Engineer: The target is a BTB domain-containing protein from Deefgea, possibly just one domain of it: MAEIKLKRTTWRGAILLEGTEPLMVKVSQASENQLELTSPNALPLDVVMRFYLDVLDASRKNHEYIPMKVKVAESVLVASAHVFRSKLKITQIDEKPLAMLKTALDALN

The starting binder is a nanobody, numbered sequentially rather than by an antibody scheme: QVQLQESGGGLVQAGGSLRLSCAASGSIDGSPILTWYRQAPGKQREWVATMLGNMAINYASSVEGRFTLSRDNAKNTVYLQMNSLKPEDTAVYYCNLYQYDVNYWGQGTQVTVSS

Predicted structure:
Amino acid sequence: MAEIKLKRTTWRGAILLEGTEPLMVKVSQASENQLELTSPNALPLDVVMRFYLDVLDASRKNHEYIPMKVKVAESVLVASAHVFRSKLKITQIDEKPLAMLKTALDALN
Amino acid sequence: QVQLQESGGGLVQAGGSLRLSCAASGSIDGSPILTWYRQAPGKQREWVATMLGNMAINYASSVEGRFTLSRDNAKNTVYLQMNSLKPEDTAVYYCNLYQYDVNYWGQGTQVTVSS
Repeated sequence: MAEIKLKRTTWRGAILLEGTEPLMVKVSQASENQLELTSPNALPLDVVMRFYLDVLDASRKNHEYIPMKVKVAESVLVASAHVFRSKLKITQIDEKPLAMLKTALDALN
Repeated sequence: QVQLQESGGGLVQAGGSLRLSCAASGSIDGSPILTWYRQAPGKQREWVATMLGNMAINYASSVEGRFTLSRDNAKNTVYLQMNSLKPEDTAVYYCNLYQYDVNYWGQGTQVTVSS
């Protein structure tokens, strides 16, 4: 039985909602099909959103964006830290972006 | 370090066009996020448009269809083409570059649209 393990990250990302300023977020944990992130604003639940994950390439010198679609499954306000913590499912990711994500995850300890 | 310089502002009649430039000195490599904001006197700063490296561009509803972002990588310069200008577009326009968890700001360029 294979368990999908979330890895700790220091990655950033951008959530795009049409007609509004992109929301910059911190990605605390990630796997091939899930993200855990914090944001300064509440995220809409059960809405598919465009997401760009900012990762370092294999040389650890250049940033790459990995495009995908995501949906918030759970979200809580962490009042003491003034942020929202959310668990997202990756609902759509093309073959090349997925390979990039797997490579970035493998580079993590 | 990154320094930003906006240019291309000025006075224009309603219905006219201007092209703003945001030129960067220093490292703009990787996938920086470049955003234009504007601020009219006595009002809060308003988001105008954002370019995520070369991946995506997002516009405020009030300017979509009239404003276009583009980039010249050889010059480390991002352009905001503003068409069909309205008096409501009158503001100081600022560019912001975000990379590596740091925000860099230009000093702004004035755009004035007369009726």

Where does it sit?

Analyst: Across several target strands and the loop from Leu17 to Pro22. All structures and binding outcomes here are computed, not measured.

The binder's CDR1 meets target Met24, His63 and Tyr65. CDR2 covers target Ala14, Leu16, Pro22, Tyr52, Tyr65 and Pro67, and hydrogen-bonds to the loop backbone. Framework Trp47 lies against that loop, while Tyr37 hydrogen-bonds to target Glu21. In CDR3, Tyr100 touches target His63 and Asp101 forms a salt bridge with target Arg12.

Engineer: With that as the baseline, what does the first round show, putting phenylalanine in place of the binder's Ile33 and valine in place of Thr50?

Analyst: It ranks far worse. Phe33 adds target Ala14 and Pro22 to its Met24 and Tyr65 contacts, and Val50 stays on Pro22. But binder Leu52 leaves target Ala14 and Leu16, so the ring may be crowding out a useful neighbour.

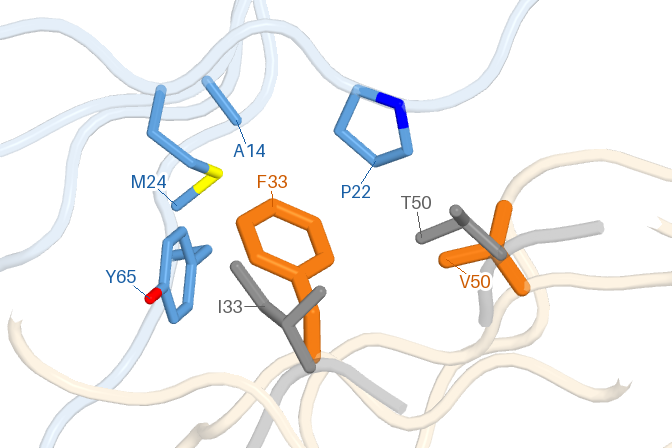
Phe33 and Val50 near target Ala14, Pro22, Met24 and Tyr65, with old side chains gray, new ones orange and target residues blue. These views use one predicted model apiece and draw its polar contacts as dashes; a bond that most other predictions lack is treated as absent in the text.

Engineer: What about phenylalanine in place of Ser31, with alanine in place of Tyr100?

Analyst: The ranking holds about level. Phe31 only grazes target His63 and Tyr65, giving up serine's hydrogen bonds, and Ala100 loses His63. The contacts don't explain why this costs so little. The baseline stays.

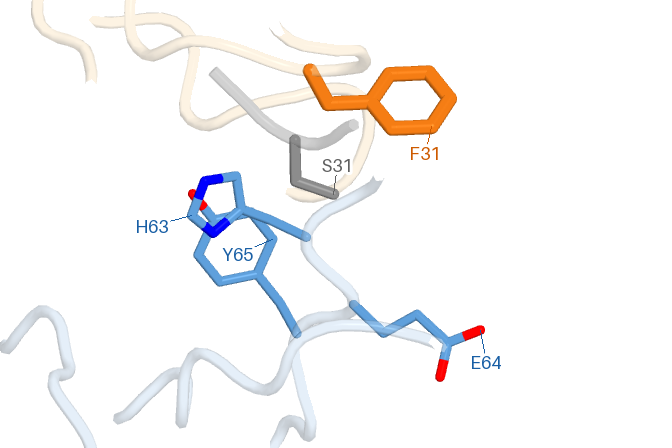
Phenylalanine in place of Ser31, with target His63, Glu64 and Tyr65.

Engineer: And valine in place of Asn58, with aspartate in place of Tyr59?

Analyst: It ranks about the same and isn't kept. Valine cannot make asparagine's hydrogen bonds to the backbone of target Leu17 and Thr20. The pose shifts, and Asp59 bonds to the target's Gly19 backbone and pairs with its Arg50, perhaps compensating.

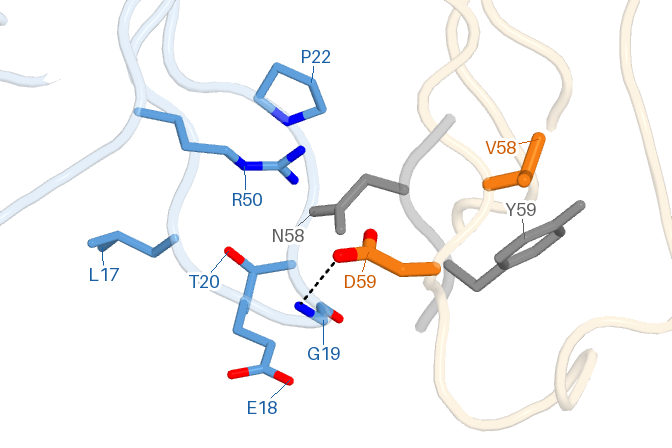
Val58 and Asp59 with target Leu17 through Thr20, Pro22 and Arg50.

Engineer: How does tyrosine in place of Ser31 fare with asparagine in place of Thr50?

Analyst: Far worse. No reliable binding arrangement emerges, so there are no new contacts to read. The originals lay against target Tyr65 and Pro22 respectively, and either mutation could be responsible.

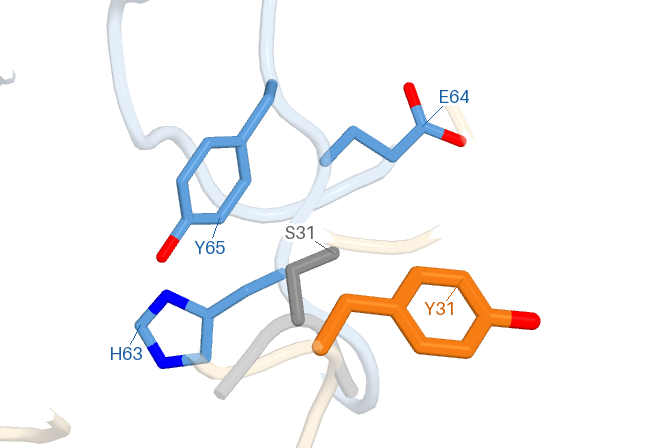
Tyrosine in place of Ser31, with target His63, Glu64 and Tyr65.

Engineer: Take histidine in place of Asn58 and phenylalanine in place of Tyr100.

Analyst: The ranking hardly moves, so the baseline stands. His58 preserves the bonds to the target loop backbone and adds contact with Leu16 and Pro22. Phe100 still touches target His63, suggesting that tyrosine's hydroxyl contributes little.

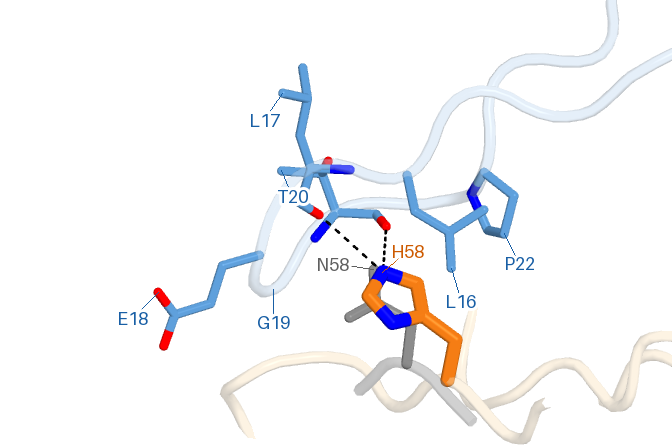
Histidine in place of Asn58, with target Leu16 through Thr20 and Pro22.

Engineer: What happens with histidine in place of Leu52 and arginine in place of Asn58?

Analyst: The design ranks far worse, with no dependable pose. Leucine sat on the largely nonpolar patch of target Ala14, Leu16 and Tyr52. A polar ring may suit that poorly, or Arg58 may be repelled by target Arg50.

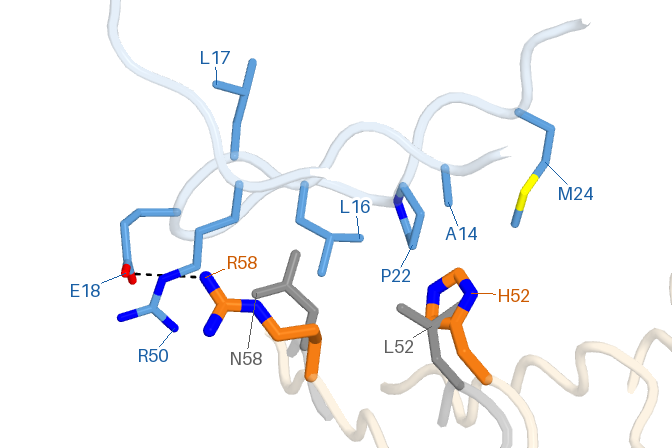
His52 and Arg58 with target Ala14, Leu16, Leu17, Pro22 and Arg50.

Engineer: And tyrosine in place of Thr50, with tryptophan in place of Asp101?

Analyst: That ranks worse. Tyr50 adds target Leu16, and Trp101 spreads over target Arg12, Met24, Val25 and Lys26, but the salt bridge disappears. The pose also moves, taking binder Trp47 off target Pro22. The added surface apparently doesn't repay these losses.

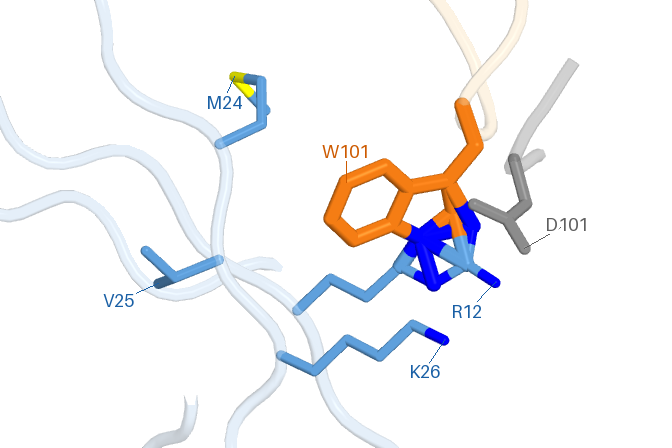
Tryptophan in place of Asp101, with target Arg12, Met24, Val25 and Lys26.

Engineer: How about serine in place of Asp29 and asparagine in place of Gly30?

Analyst: This pair ranks better and becomes the baseline. Position 29 makes no lasting contact either way. Where glycine only brushed target His63, Asn30 hydrogen-bonds to its backbone and rests on Asn62. Binder Tyr98 also reaches target Met24. These contacts may help, but so might removing a negative charge.

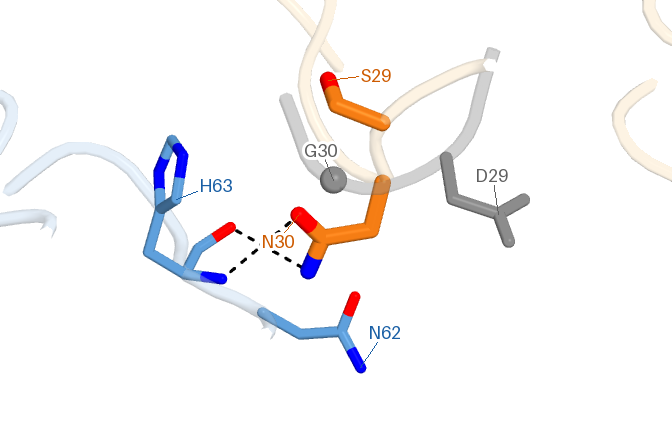
Ser29 and Asn30 with target Asn62 and His63.

Engineer: From there, what of methionine in place of Ala56 and serine in place of Tyr59?

Analyst: It ranks worse. Met56 loses alanine's contact with target Tyr52, while position 59 remains marginal. Neighbouring binder Met55 comes off target Tyr65 and Pro67, which suggests that the longer side chain disturbs how CDR2 sits.

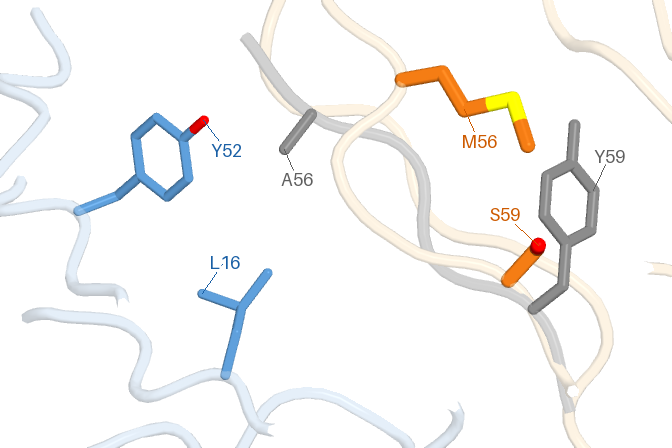
Met56 and Ser59 with target Leu16 and Tyr52.

Engineer: Suppose we put isoleucine in place of Ser31 and tyrosine in place of Asn58.

Analyst: The result ranks worse. Ile31 lies along target His63, Glu64 and Tyr65 but has no hydroxyl to bond with. Tyr58 trades the loop backbone for hydrogen bonds to target Arg50 and Tyr52 and contact with Leu16, possibly a poor exchange.

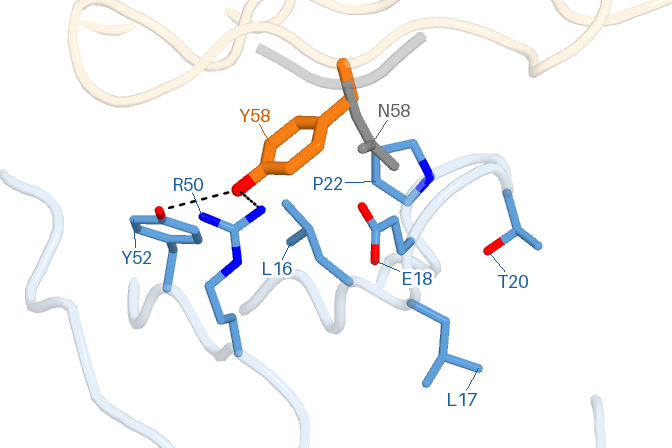
Tyrosine in place of Asn58, with target Leu16, Leu17, Thr20, Arg50 and Tyr52.

Engineer: And threonine in place of Ser31, with glutamine in place of Asn58?

Analyst: These rank better, and both join the baseline. Thr31 retains a hydroxyl, now bonded to target Asp54, and nestles against His63, Glu64 and Tyr65. The longer Gln58 keeps the bonds to the target loop while reaching Arg50, Leu16 and Pro22. Both plausibly contribute, even though binder Asn30 loses its bond to His63.

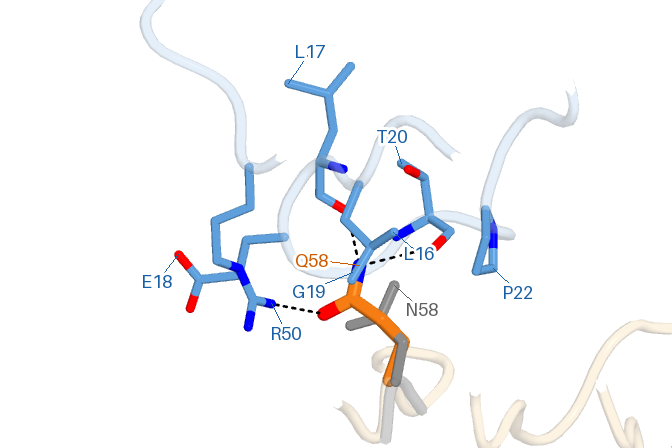
Glutamine in place of Asn58, with target Leu16 through Thr20, Pro22 and Arg50.

Engineer: What does phenylalanine in place of Met55 do alongside tyrosine in place of Gln58?

Analyst: The design ranks far worse. Phe55 keeps target Tyr52 and Tyr65 but misses Pro67. Tyr58 bonds to the target backbone at Leu17 and Glu18, giving up Thr20, Pro22 and Arg50. Binder Thr31 also loses target Asp54, so the disruption seems to spread.

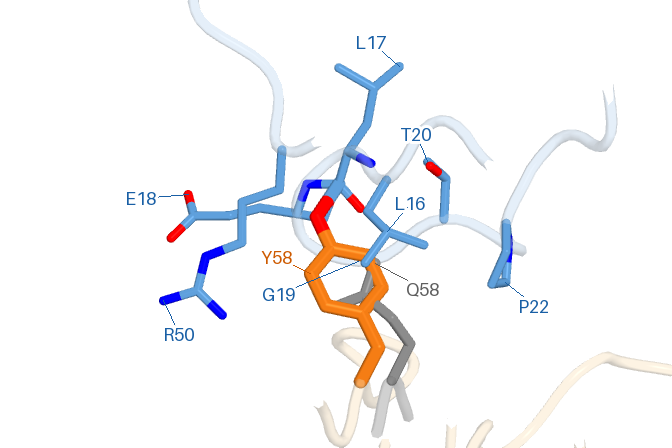
Tyrosine in place of Gln58, with target Leu16 through Thr20, Pro22 and Arg50.

Engineer: Consider tyrosine in place of Thr31 and threonine in place of Ala56.

Analyst: Again it ranks far worse. Tyr31 keeps only target Tyr65, losing the Asp54 bond. Thr56 gains a hydrogen bond to target Tyr52, but binder Met55 leaves both target tyrosines, probably a greater loss than that bond offsets.

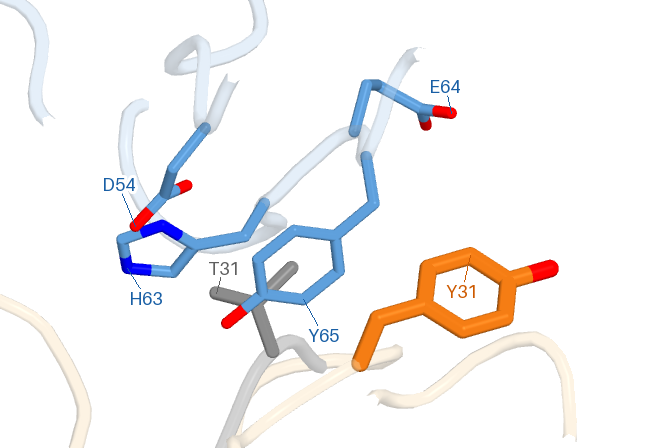
Tyrosine in place of Thr31, with target Asp54, His63, Glu64 and Tyr65.

Engineer: And valine in place of Leu52, with phenylalanine in place of Gln58?

Analyst: This ranks far worse too. The shorter Val52 no longer reaches target Leu16 or Pro22. Phe58 touches target Leu16 and Arg50 but cannot make glutamine's hydrogen bonds. Nonpolar packing and polar pairing are lost together, so the blame can't be divided.

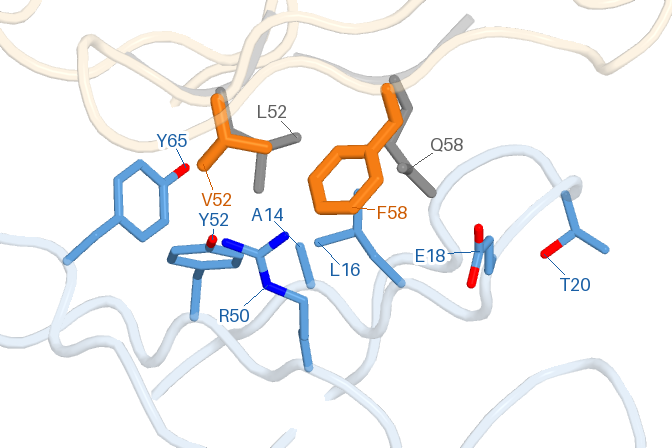
Val52 and Phe58 with target Ala14, Leu16, Thr20, Arg50, Tyr52 and Tyr65.

Engineer: What about tyrosine in place of Leu52 and leucine in place of Asp101?

Analyst: It ranks far worse, and no credible pose is found. Tyrosine may be too bulky for leucine's seat among target Leu16, Pro22, Tyr52 and Tyr65, and Leu101 has no charge to pair with target Arg12.

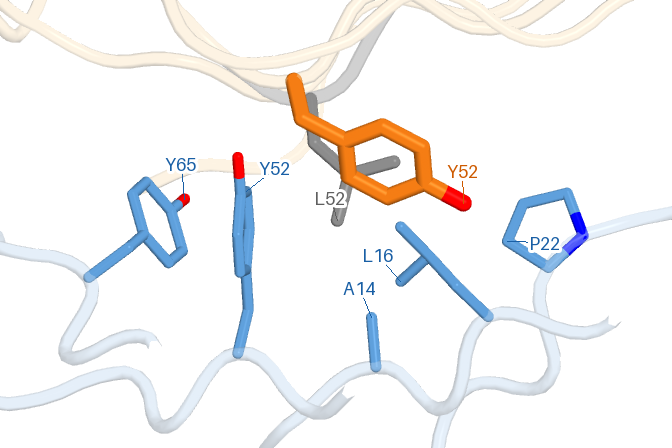
Tyrosine in place of Leu52, with target Ala14, Leu16, Pro22, Tyr52 and Tyr65.

Engineer: How does histidine in place of Thr31 go with tryptophan in place of Thr50?

Analyst: The pair ranks far worse. His31 touches only target Tyr65, abandoning Asp54. Trp50 adds target Leu16, Glu21 and a bond to the Thr20 backbone, but binder Trp47 loses target Pro22 and Tyr37 stops packing on Glu21. As with tyrosine here, a large ring seems to displace the framework.

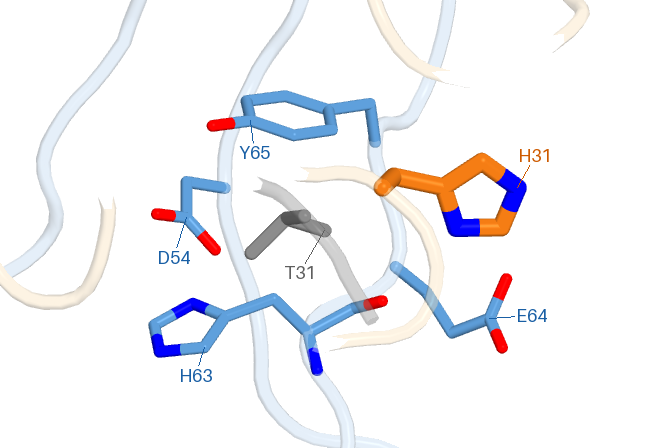
Histidine in place of Thr31, with target Asp54, His63, Glu64 and Tyr65.

Engineer: And valine in place of Ile33, with isoleucine in place of Met55?

Analyst: That ranks better, and both are kept. Val33 still meets target Met24, and Ile55 still covers target Tyr52, Tyr65 and Pro67. The unchanged contacts don't explain the gain, though less flexible side chains may settle more easily.

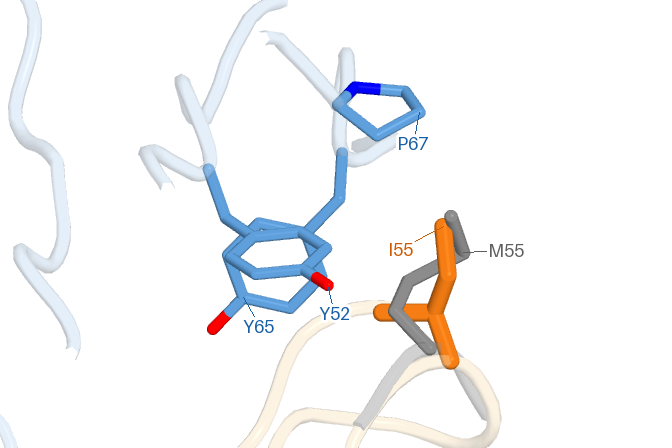
Isoleucine in place of Met55, with target Tyr52, Tyr65 and Pro67.

Engineer: Which design comes out best overall?

Analyst: That one, carrying Ser29, Asn30, Thr31, Val33, Ile55 and Gln58. It ranks far better than the start, and its predicted interface is confident: QVQLQESGGGLVQAGGSLRLSCAASGSISNTPVLTWYRQAPGKQREWVATMLGNIAIQYASSVEGRFTLSRDNAKNTVYLQMNSLKPEDTAVYYCNLYQYDVNYWGQGTQVTVSS

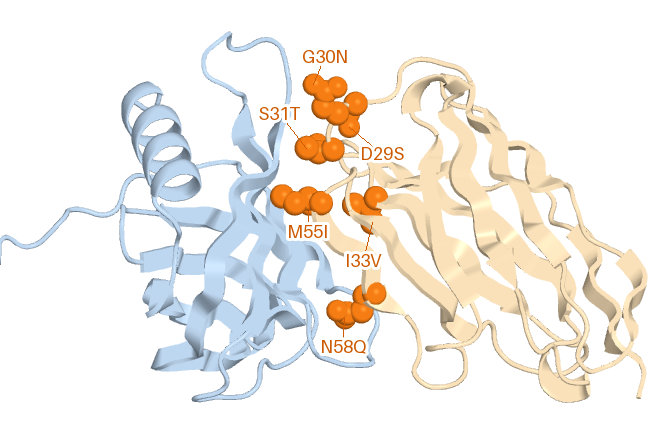
The final complex, with the target pale blue, the binder pale orange and side chains that differ from the start as orange spheres.

Engineer: So what does this target want from a binder?

Analyst: The predictions favor moderate aliphatic side chains on its nonpolar face: Leu52 over target Ala14, Leu16, Tyr52 and Tyr65, Ile55 against those tyrosines and Pro67, and Val33 on Met24. Binder Thr50 and Ala56 appear best left small, with framework Tyr37 and Trp47 seated on the target loop.

Around that core, they favor well-placed polar groups: Thr31 for target Asp54, Gln58 for the loop backbone and Arg50, and Asp101 for Arg12. Ser29 with Asn30 is also favored, while Tyr100 seems tolerant of change.

The main thing to avoid is bulk that gains contacts at its neighbours' expense. Every design with a new ring at binder position 33, 50, 52 or 55 ranks worse, as do most with one at 31 or 58. Since the mutations come in pairs, each single-position preference remains an inference.